# Side-chain replacements in a minibinder against a TfoX domain

Target, a bacterial TfoX N-terminal domain-containing protein: MASDQSFVQYVCDQMQSAGDVSFRKMFGEYALYHADKVVALVCDNQLYLKPTAAGRTILETPREAPPYPGAKPHFMVTELIDDADALAELVAATGRELPEPKPRKPRKRRS

Starting design, an 81-residue minibinder: HNHNFLNENLTPEQKQRVRQLAQRVIDLLDEPGKGDEERKAMYEIGEISGEAGKFFDKAMEDWAYNPNPKKMQAAIRKFMQ

Folding the sequences together gives this model.
Amino acid sequence: MASDQSFVQYVCDQMQSAGDVSFRKMFGEYALYHADKVVALVCDNQLYLKPTAAGRTILETPREAPPYPGAKPHFMVTELIDDADALAELVAATGRELPEPKPRKPRKRRS
Amino acid sequence: HNHNFLNENLTPEQKQRVRQLAQRVIDLLDEPGKGDEERKAMYEIGEISGEAGKFFDKAMEDWAYNPNPKKMQAAIRKFMQ
Repeated sequence: MASDQSFVQYVCDQMQSAGDVSFRKMFGEYALYHADKVVALVCDNQLYLKPTAAGRTILETPREAPPYPGAKPHFMVTELIDDADALAELVAATGRELPEPKPRKPRKRRS
Repeated sequence: HNHNFLNENLTPEQKQRVRQLAQRVIDLLDEPGKGDEERKAMYEIGEISGEAGKFFDKAMEDWAYNPNPKKMQAAIRKFMQ
């Protein structure tokens, strides 16, 4: 099943107080970004958060599952989506723990 | 450590199906509005082949930070060799 854009938009709206939140559709799924890091995916109308120690503490006993076959397990976030302040805190804590993205290579150009 | 799926213990029918699905992903990658077809193909690939599932997991992470259709298509072709 694909994800509804309206669900993805709602999830992103709930995260907005973390700042610098966006999403991109890719391969029929959605990647969610905070501070230029991929913090989550939305697949099959389910929010899959990248696992971190901080996220495990905040969520306590989160369910874990791969968002699609072959992917690494992620934390499944369900009821917390409706608590915008808690969700934004979770996203910010997750982003702080995730590694910095690789620098983009500059394009080759004449001198 | 770029393992191709030919080293995986799959039946000839499974290998053929994975190749067909991978070619579908290659063909759809530049096409807007084909995301559901790409997703279904990628999901079935990963259900059949664990090596292909791992390949696409890494490839999707790379795409999220630096989308490049030609690079992705070439990587898929190389993986299928």

The site spanned target strands bearing Met26, Glu29, Tyr33 and Val38, and loops bearing Phe27, Lys50, Tyr68 and Pro69. The binder met it mainly through helices 2 and 3. All structures and binding outcomes here were computed, not measured. Each mutant was compared with the parent sequence, the best design up to that point.

## Tyrosine 65 to leucine

The prediction for leucine 65 was a severe setback. The helix 3 tyrosine had rested against target Lys37, Val38 and Pro101 and hydrogen-bonded to the Val38 backbone. Leucine lacks both ring and hydroxyl, and the mutant could not be placed reliably.

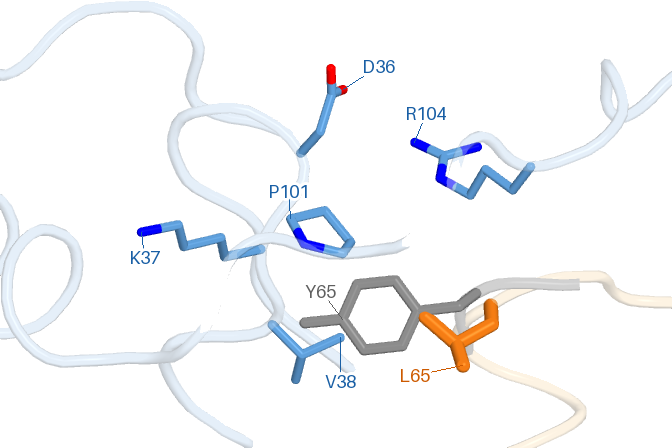
Tyrosine 65 (gray) to leucine (orange), with target Lys37, Val38 and Pro101 (blue). These views use one predicted model apiece and draw its polar contacts as dashes; only those that persist from model to model count as bonds in the text.

## Methionine 72 to phenylalanine

Phenylalanine 72 was computed to be beneficial, and this mutant became the parent sequence. Both side chains reached from helix 4 to target Phe27, but a rigid ring plausibly made the better partner. Binder Glu38 and Arg39 also gained contact with Phe27, while Arg39 left target Gly28.

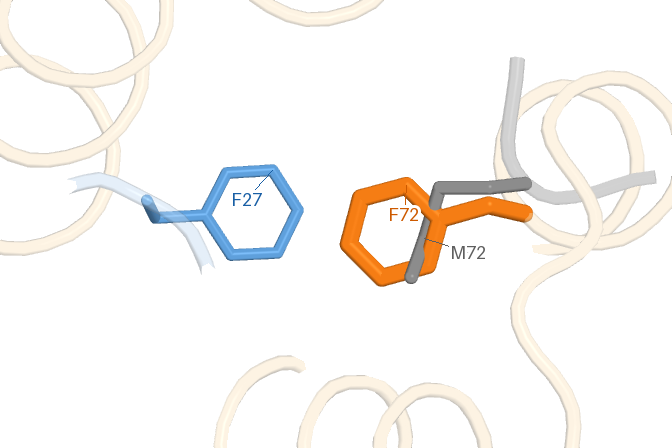
Methionine 72 to phenylalanine, with target Phe27.

## Aspartate 57 to proline

With proline 57, predicted affinity declined sharply. The aspartate had hydrogen-bonded to target Tyr68 and touched Ala71; proline met only Gly70. It may also have distorted helix 3, since binder Leu29 and Glu47 lost their contacts too.

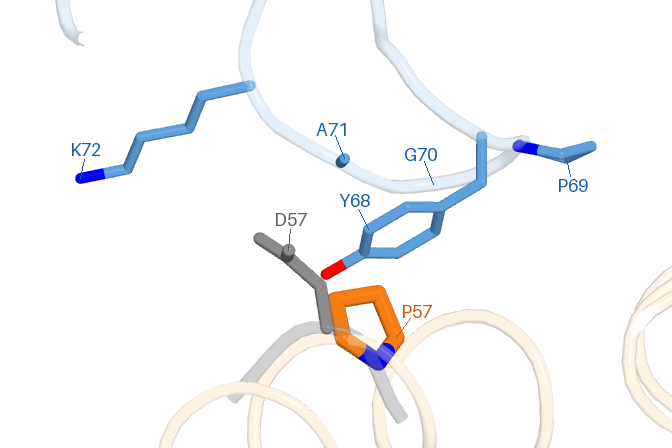
Aspartate 57 to proline, with target Tyr68, Gly70 and Ala71.

## Glycine 46 to alanine

Alanine 46 raised modelled affinity and joined the parent sequence. Glycine in helix 2 had only grazed target Pro69, whereas alanine packed against it. The methyl group probably filled a small gap and may have steadied the helix.

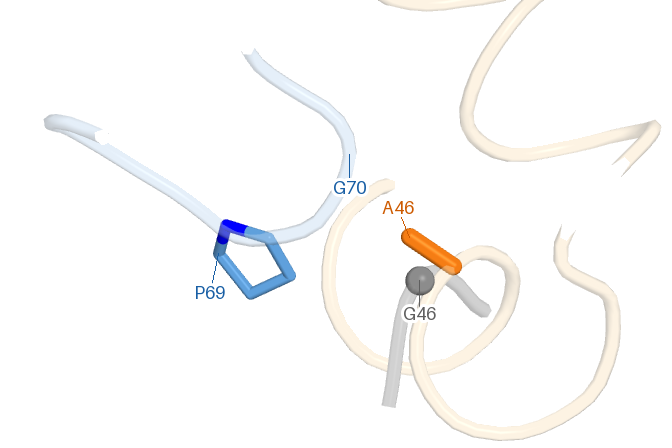
Glycine 46 to alanine, with target Pro69 and Gly70.

## Glutamate 47 to isoleucine and glutamate 61 to aspartate

With both replacements in place, the binder was predicted to underperform the parent sequence. Position 47 in helix 2 still touched target Pro69, and position 61 in helix 3 kept its salt bridge to target Lys50. These contacts did not explain the loss, and neither replacement could be singled out.

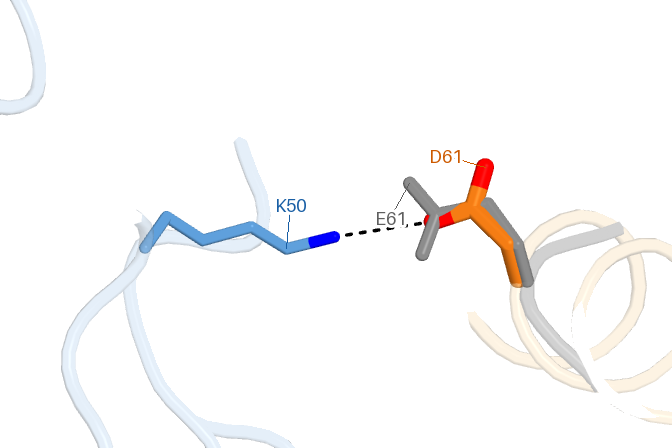
Glutamate 61 to aspartate, with target Lys50.

## Tryptophan 63 to leucine

Leucine 63 amounted to a major predicted setback. Like tryptophan, it reached from helix 3 to target Met26 and Phe27, but binder Met60 lost contact with Met26. The broad indole ring probably filled this hydrophobic patch more completely.

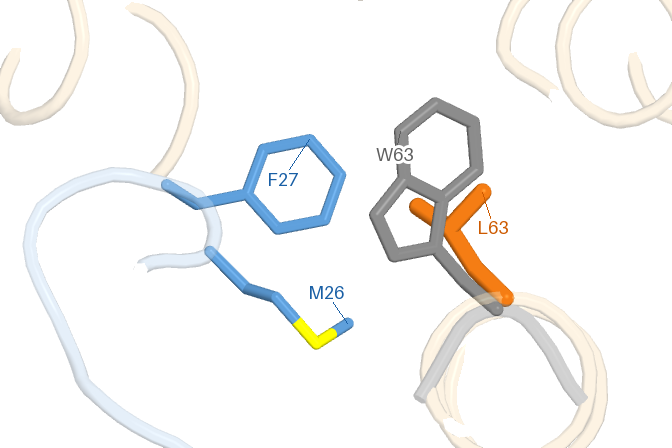
Tryptophan 63 to leucine, with target Met26 and Phe27.

## Glutamate 61 to lysine

The computed verdict on lysine 61 was strongly detrimental. No dependable complex emerged. Glutamate had paired with target Lys50, so reversing the charge presumably turned attraction into repulsion.

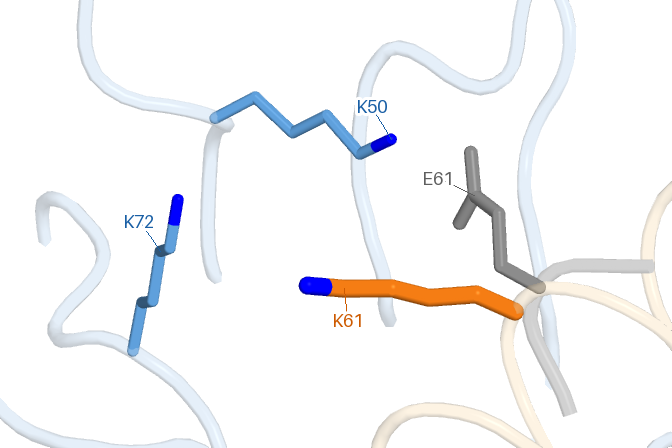
Glutamate 61 to lysine, with target Lys50 and Lys72.

## Glycine 35 to tyrosine and tyrosine 65 to leucine

This mutant's predicted affinity dropped far below that of the parent sequence. Tyr35 in helix 2 gained contact with target Lys25 and Phe27, but Leu65 merely brushed the target and lost the hydrogen bond to its Val38. Leucine 65 alone had already been costly, so it could have accounted for the result; the effect of Tyr35 remained unknown.

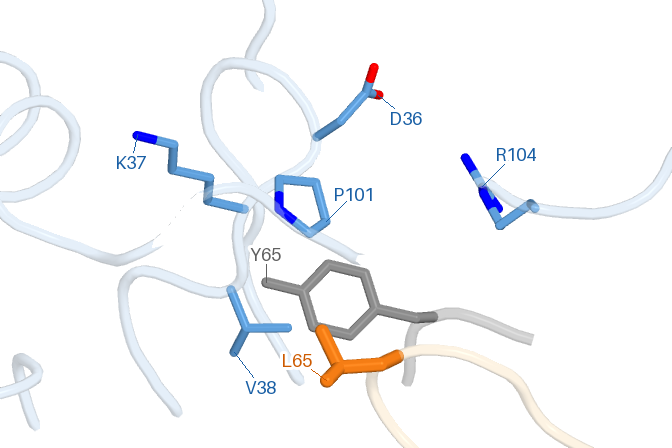
Tyrosine 65 to leucine, with target Lys37, Val38, Pro101 and Arg104.

## Arginine 39 to histidine

Histidine 39 lowered modelled affinity steeply. From helix 2, arginine had hydrogen-bonded to the backbones of target Met1 and Phe27. Histidine still touched Phe27 and bonded to target Glu29, but lost both backbone bonds, probably for lack of reach.

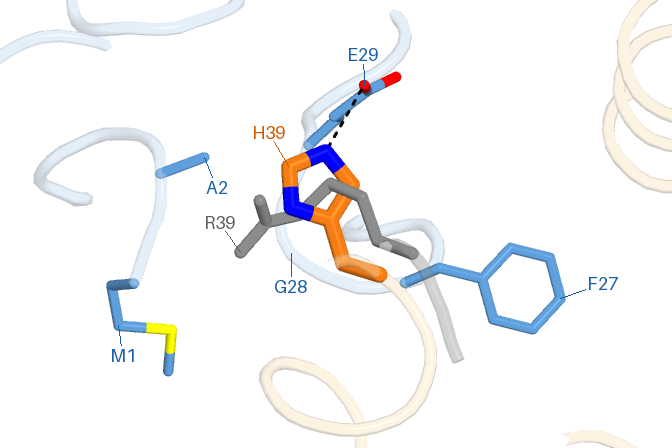
Arginine 39 to histidine, with target Met1, Phe27 and Glu29.

## Tyrosine 43 to leucine

Carrying leucine 43, the binder was expected to bind far more weakly. The helix 2 tyrosine had spanned target Tyr68 and Pro69; leucine reached only Tyr68. Binder Arg39 also lost its bond to the target's Phe27 backbone, suggesting that the ring helped position its neighbor.

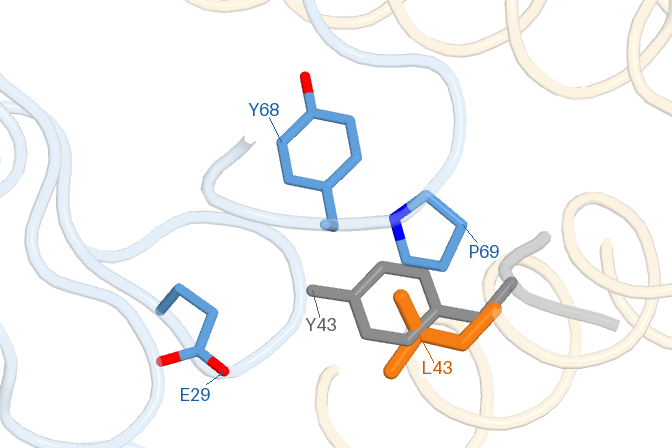
Tyrosine 43 to leucine, with target Glu29, Tyr68 and Pro69.

## Glutamate 47 to glutamine

Glutamine 47 was a neutral change in the prediction and was not kept. The amide lay against target Pro69 as the acid had, so the charge seemed dispensable. Binder Arg39 lost its bond to target Met1 without evident cost.

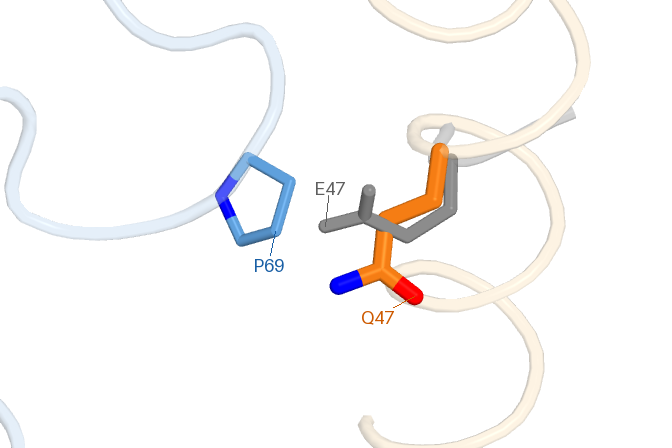
Glutamate 47 to glutamine, with target Pro69.

## Alanine 64 to tyrosine

Tyrosine 64 was computed to be highly detrimental, and its position on the target was uncertain. The helix 3 alanine had sat against target Met26, with backbone hydrogen bonds to Arg24 and Tyr33. So close an approach probably left no room for a ring.

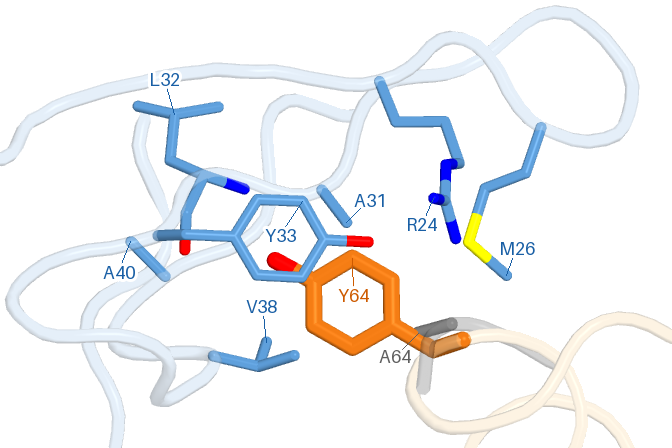
Alanine 64 to tyrosine, laid onto the earlier design's pose, with target Arg24, Met26 and Tyr33.

## Arginine 39 to alanine

The alanine 39 mutant declined greatly in predicted affinity. Its methyl group hardly reached target Phe27, and arginine's hydrogen bonds and contacts with target Ala2 and Glu29 vanished. As with histidine, length and hydrogen-bond donors appeared to be missed.

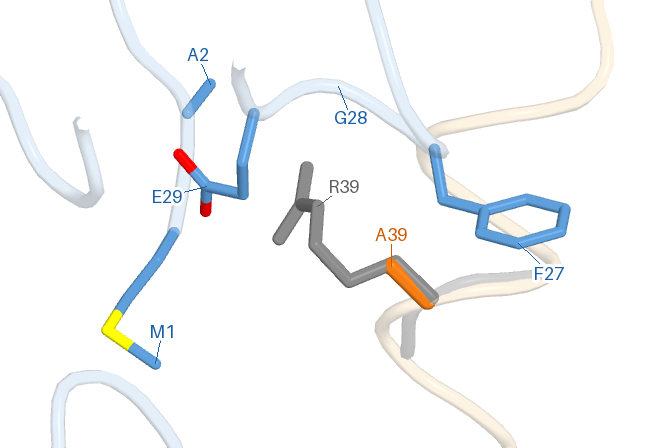
Arginine 39 to alanine, with target Ala2, Phe27 and Glu29.

## Glycine 35 to aspartate and glutamate 38 to threonine

Through these helix 2 replacements, modelled affinity rose, and both entered the parent sequence. Asp35 packed against target Phe27, which glycine had scarcely touched, and Thr38 retained glutamate's contact with it. A snugger enclosure of the ring may have helped, although credit could not be divided between them.

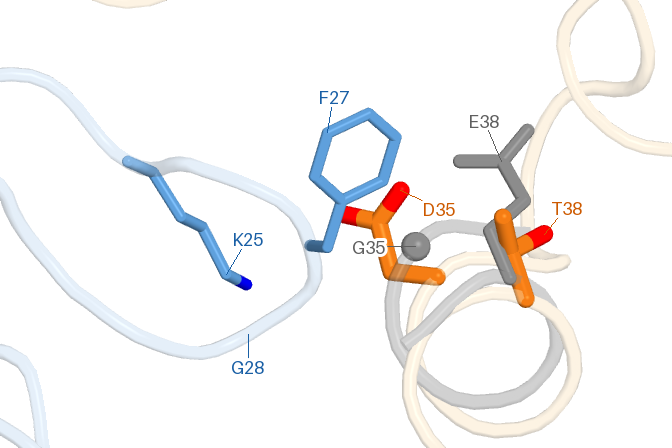
Glycine 35 to aspartate and glutamate 38 to threonine, with target Lys25, Phe27 and Gly28.

## Arginine 39 to lysine and tyrosine 43 to arginine

With this pair, the binder was predicted to fall well short of the parent sequence. Both new residues formed salt bridges with target Asp44, and Lys39 kept the one to Glu29. However, position 39 left target Phe27 and position 43 left Tyr68. Added charge pairs apparently did not make up for the lost aromatic contacts.

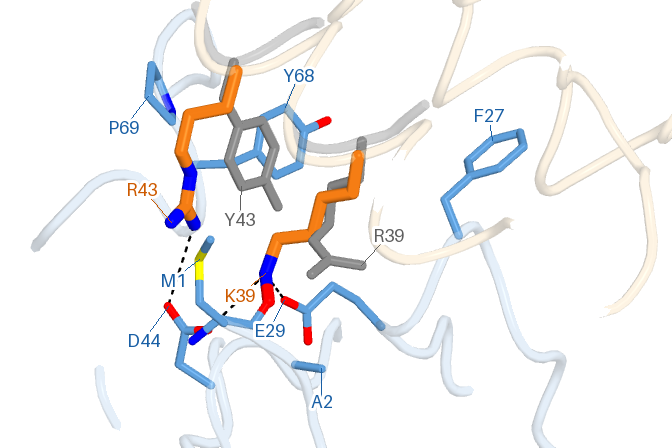
Arginine 39 to lysine and tyrosine 43 to arginine, with target Phe27, Glu29, Asp44 and Tyr68.

## Glutamate 61 to proline

The prediction for proline 61 was a setback. The salt bridge to target Lys50 disappeared, as did the hydrogen bonds from binder Ala64 and Tyr65 to target Tyr33 and Val38. Proline probably disturbed the end of helix 3 besides removing the charge.

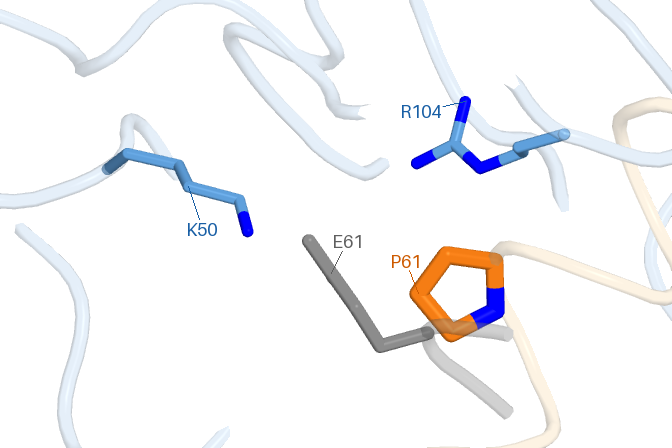
Glutamate 61 to proline, with target Lys50 and Arg104.

## Arginine 39 to lysine and alanine 64 to arginine

The computed verdict on this combination was severely detrimental, with no trustworthy arrangement of the complex. Lysine may have failed to reproduce arginine's hold on target Phe27, and Arg64 may have crowded target Met26. The two effects could not be separated.

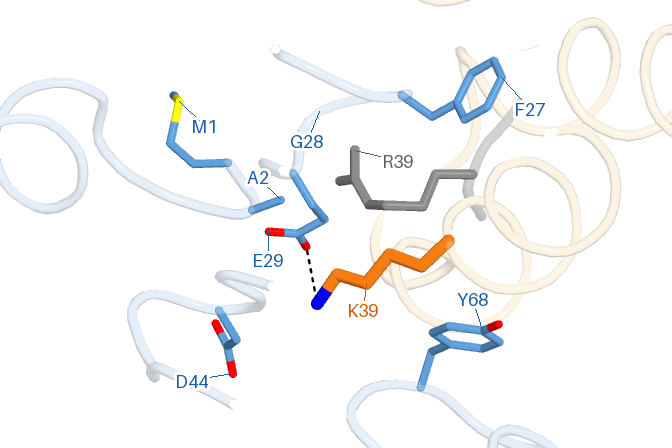
Arginine 39 to lysine, with target Phe27, Glu29 and Asp44.

## Lysine 40 to asparagine

With asparagine 40, predicted affinity was on par with the parent sequence, which was retained. Neither side chain at this helix 2 position touched the target consistently, which probably explained the tolerance.

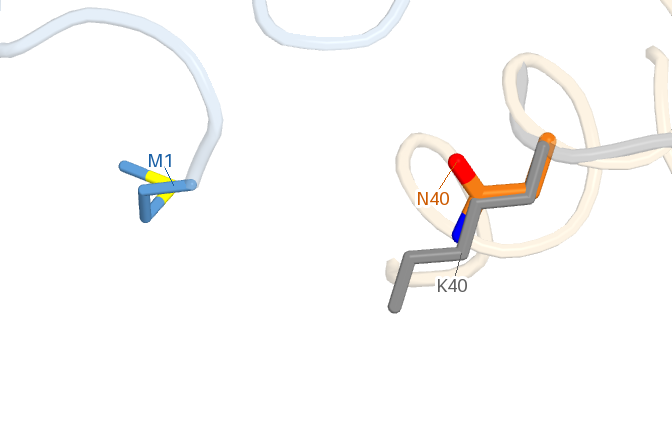
Lysine 40 to asparagine, with target Met1.

## Arginine 39 to isoleucine

Isoleucine 39 made modelled affinity fall heavily. It still packed against target Phe27 but could supply neither the hydrogen bond to that residue's backbone nor the salt bridge to Glu29. Hydrophobic contact alone seemed insufficient.

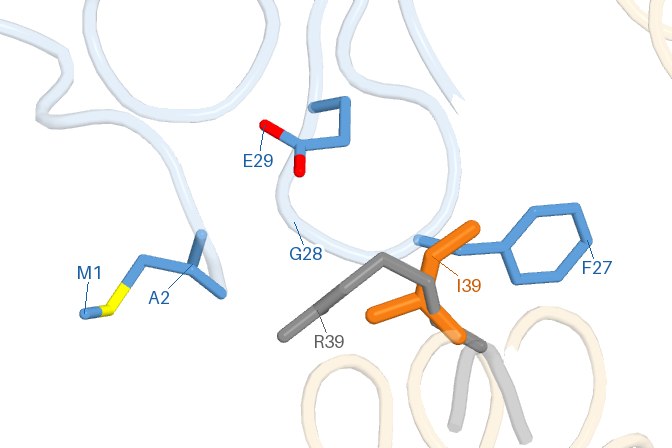
Arginine 39 to isoleucine, with target Phe27 and Glu29.

## The resulting design

The best design combined glycine 35 to aspartate, glutamate 38 to threonine, glycine 46 to alanine and methionine 72 to phenylalanine. It was predicted to bind far better than the starting design, through a confidently modelled interface.

Final sequence: HNHNFLNENLTPEQKQRVRQLAQRVIDLLDEPGKDDETRKAMYEIAEISGEAGKFFDKAMEDWAYNPNPKKFQAAIRKFMQ

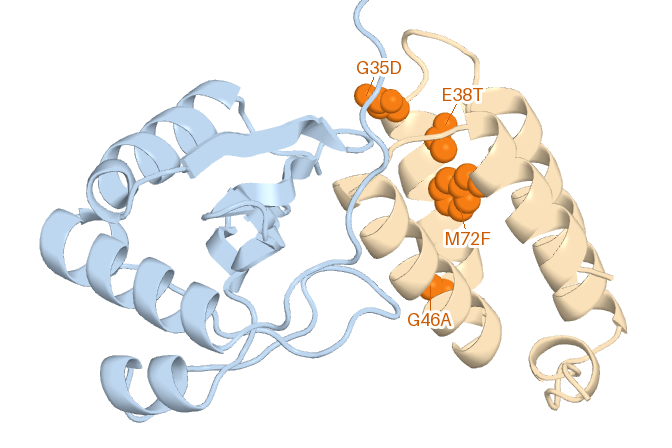
The final complex, with the target pale blue, the binder pale orange and the side chains that differ from the start as orange spheres.

## What the target wants from a binder

The predictions favored enclosing target Phe27, with large aromatic rings at binder positions 63 and 72, supported by Leu29, Met42, Met60 and the Asp35 and Thr38 pair. At position 39 they favored arginine, which combined packing on Phe27, a bond to its backbone and a salt bridge to target Glu29. Around target Tyr68 and Pro69, they preferred binder Tyr43, Ala46 and a hydrogen-bonding Asp57. Further along helix 3, they favored Glu61 opposite target Lys50, a small residue at 64, and Tyr65 bonded to the target's Val38 backbone.

Binder positions 40 and 47 each tolerated an amide. The predictions argued against leucine in place of the interface aromatics, proline in helix 3, positive charge at 61, bulk at 64 and every tested substitute for Arg39.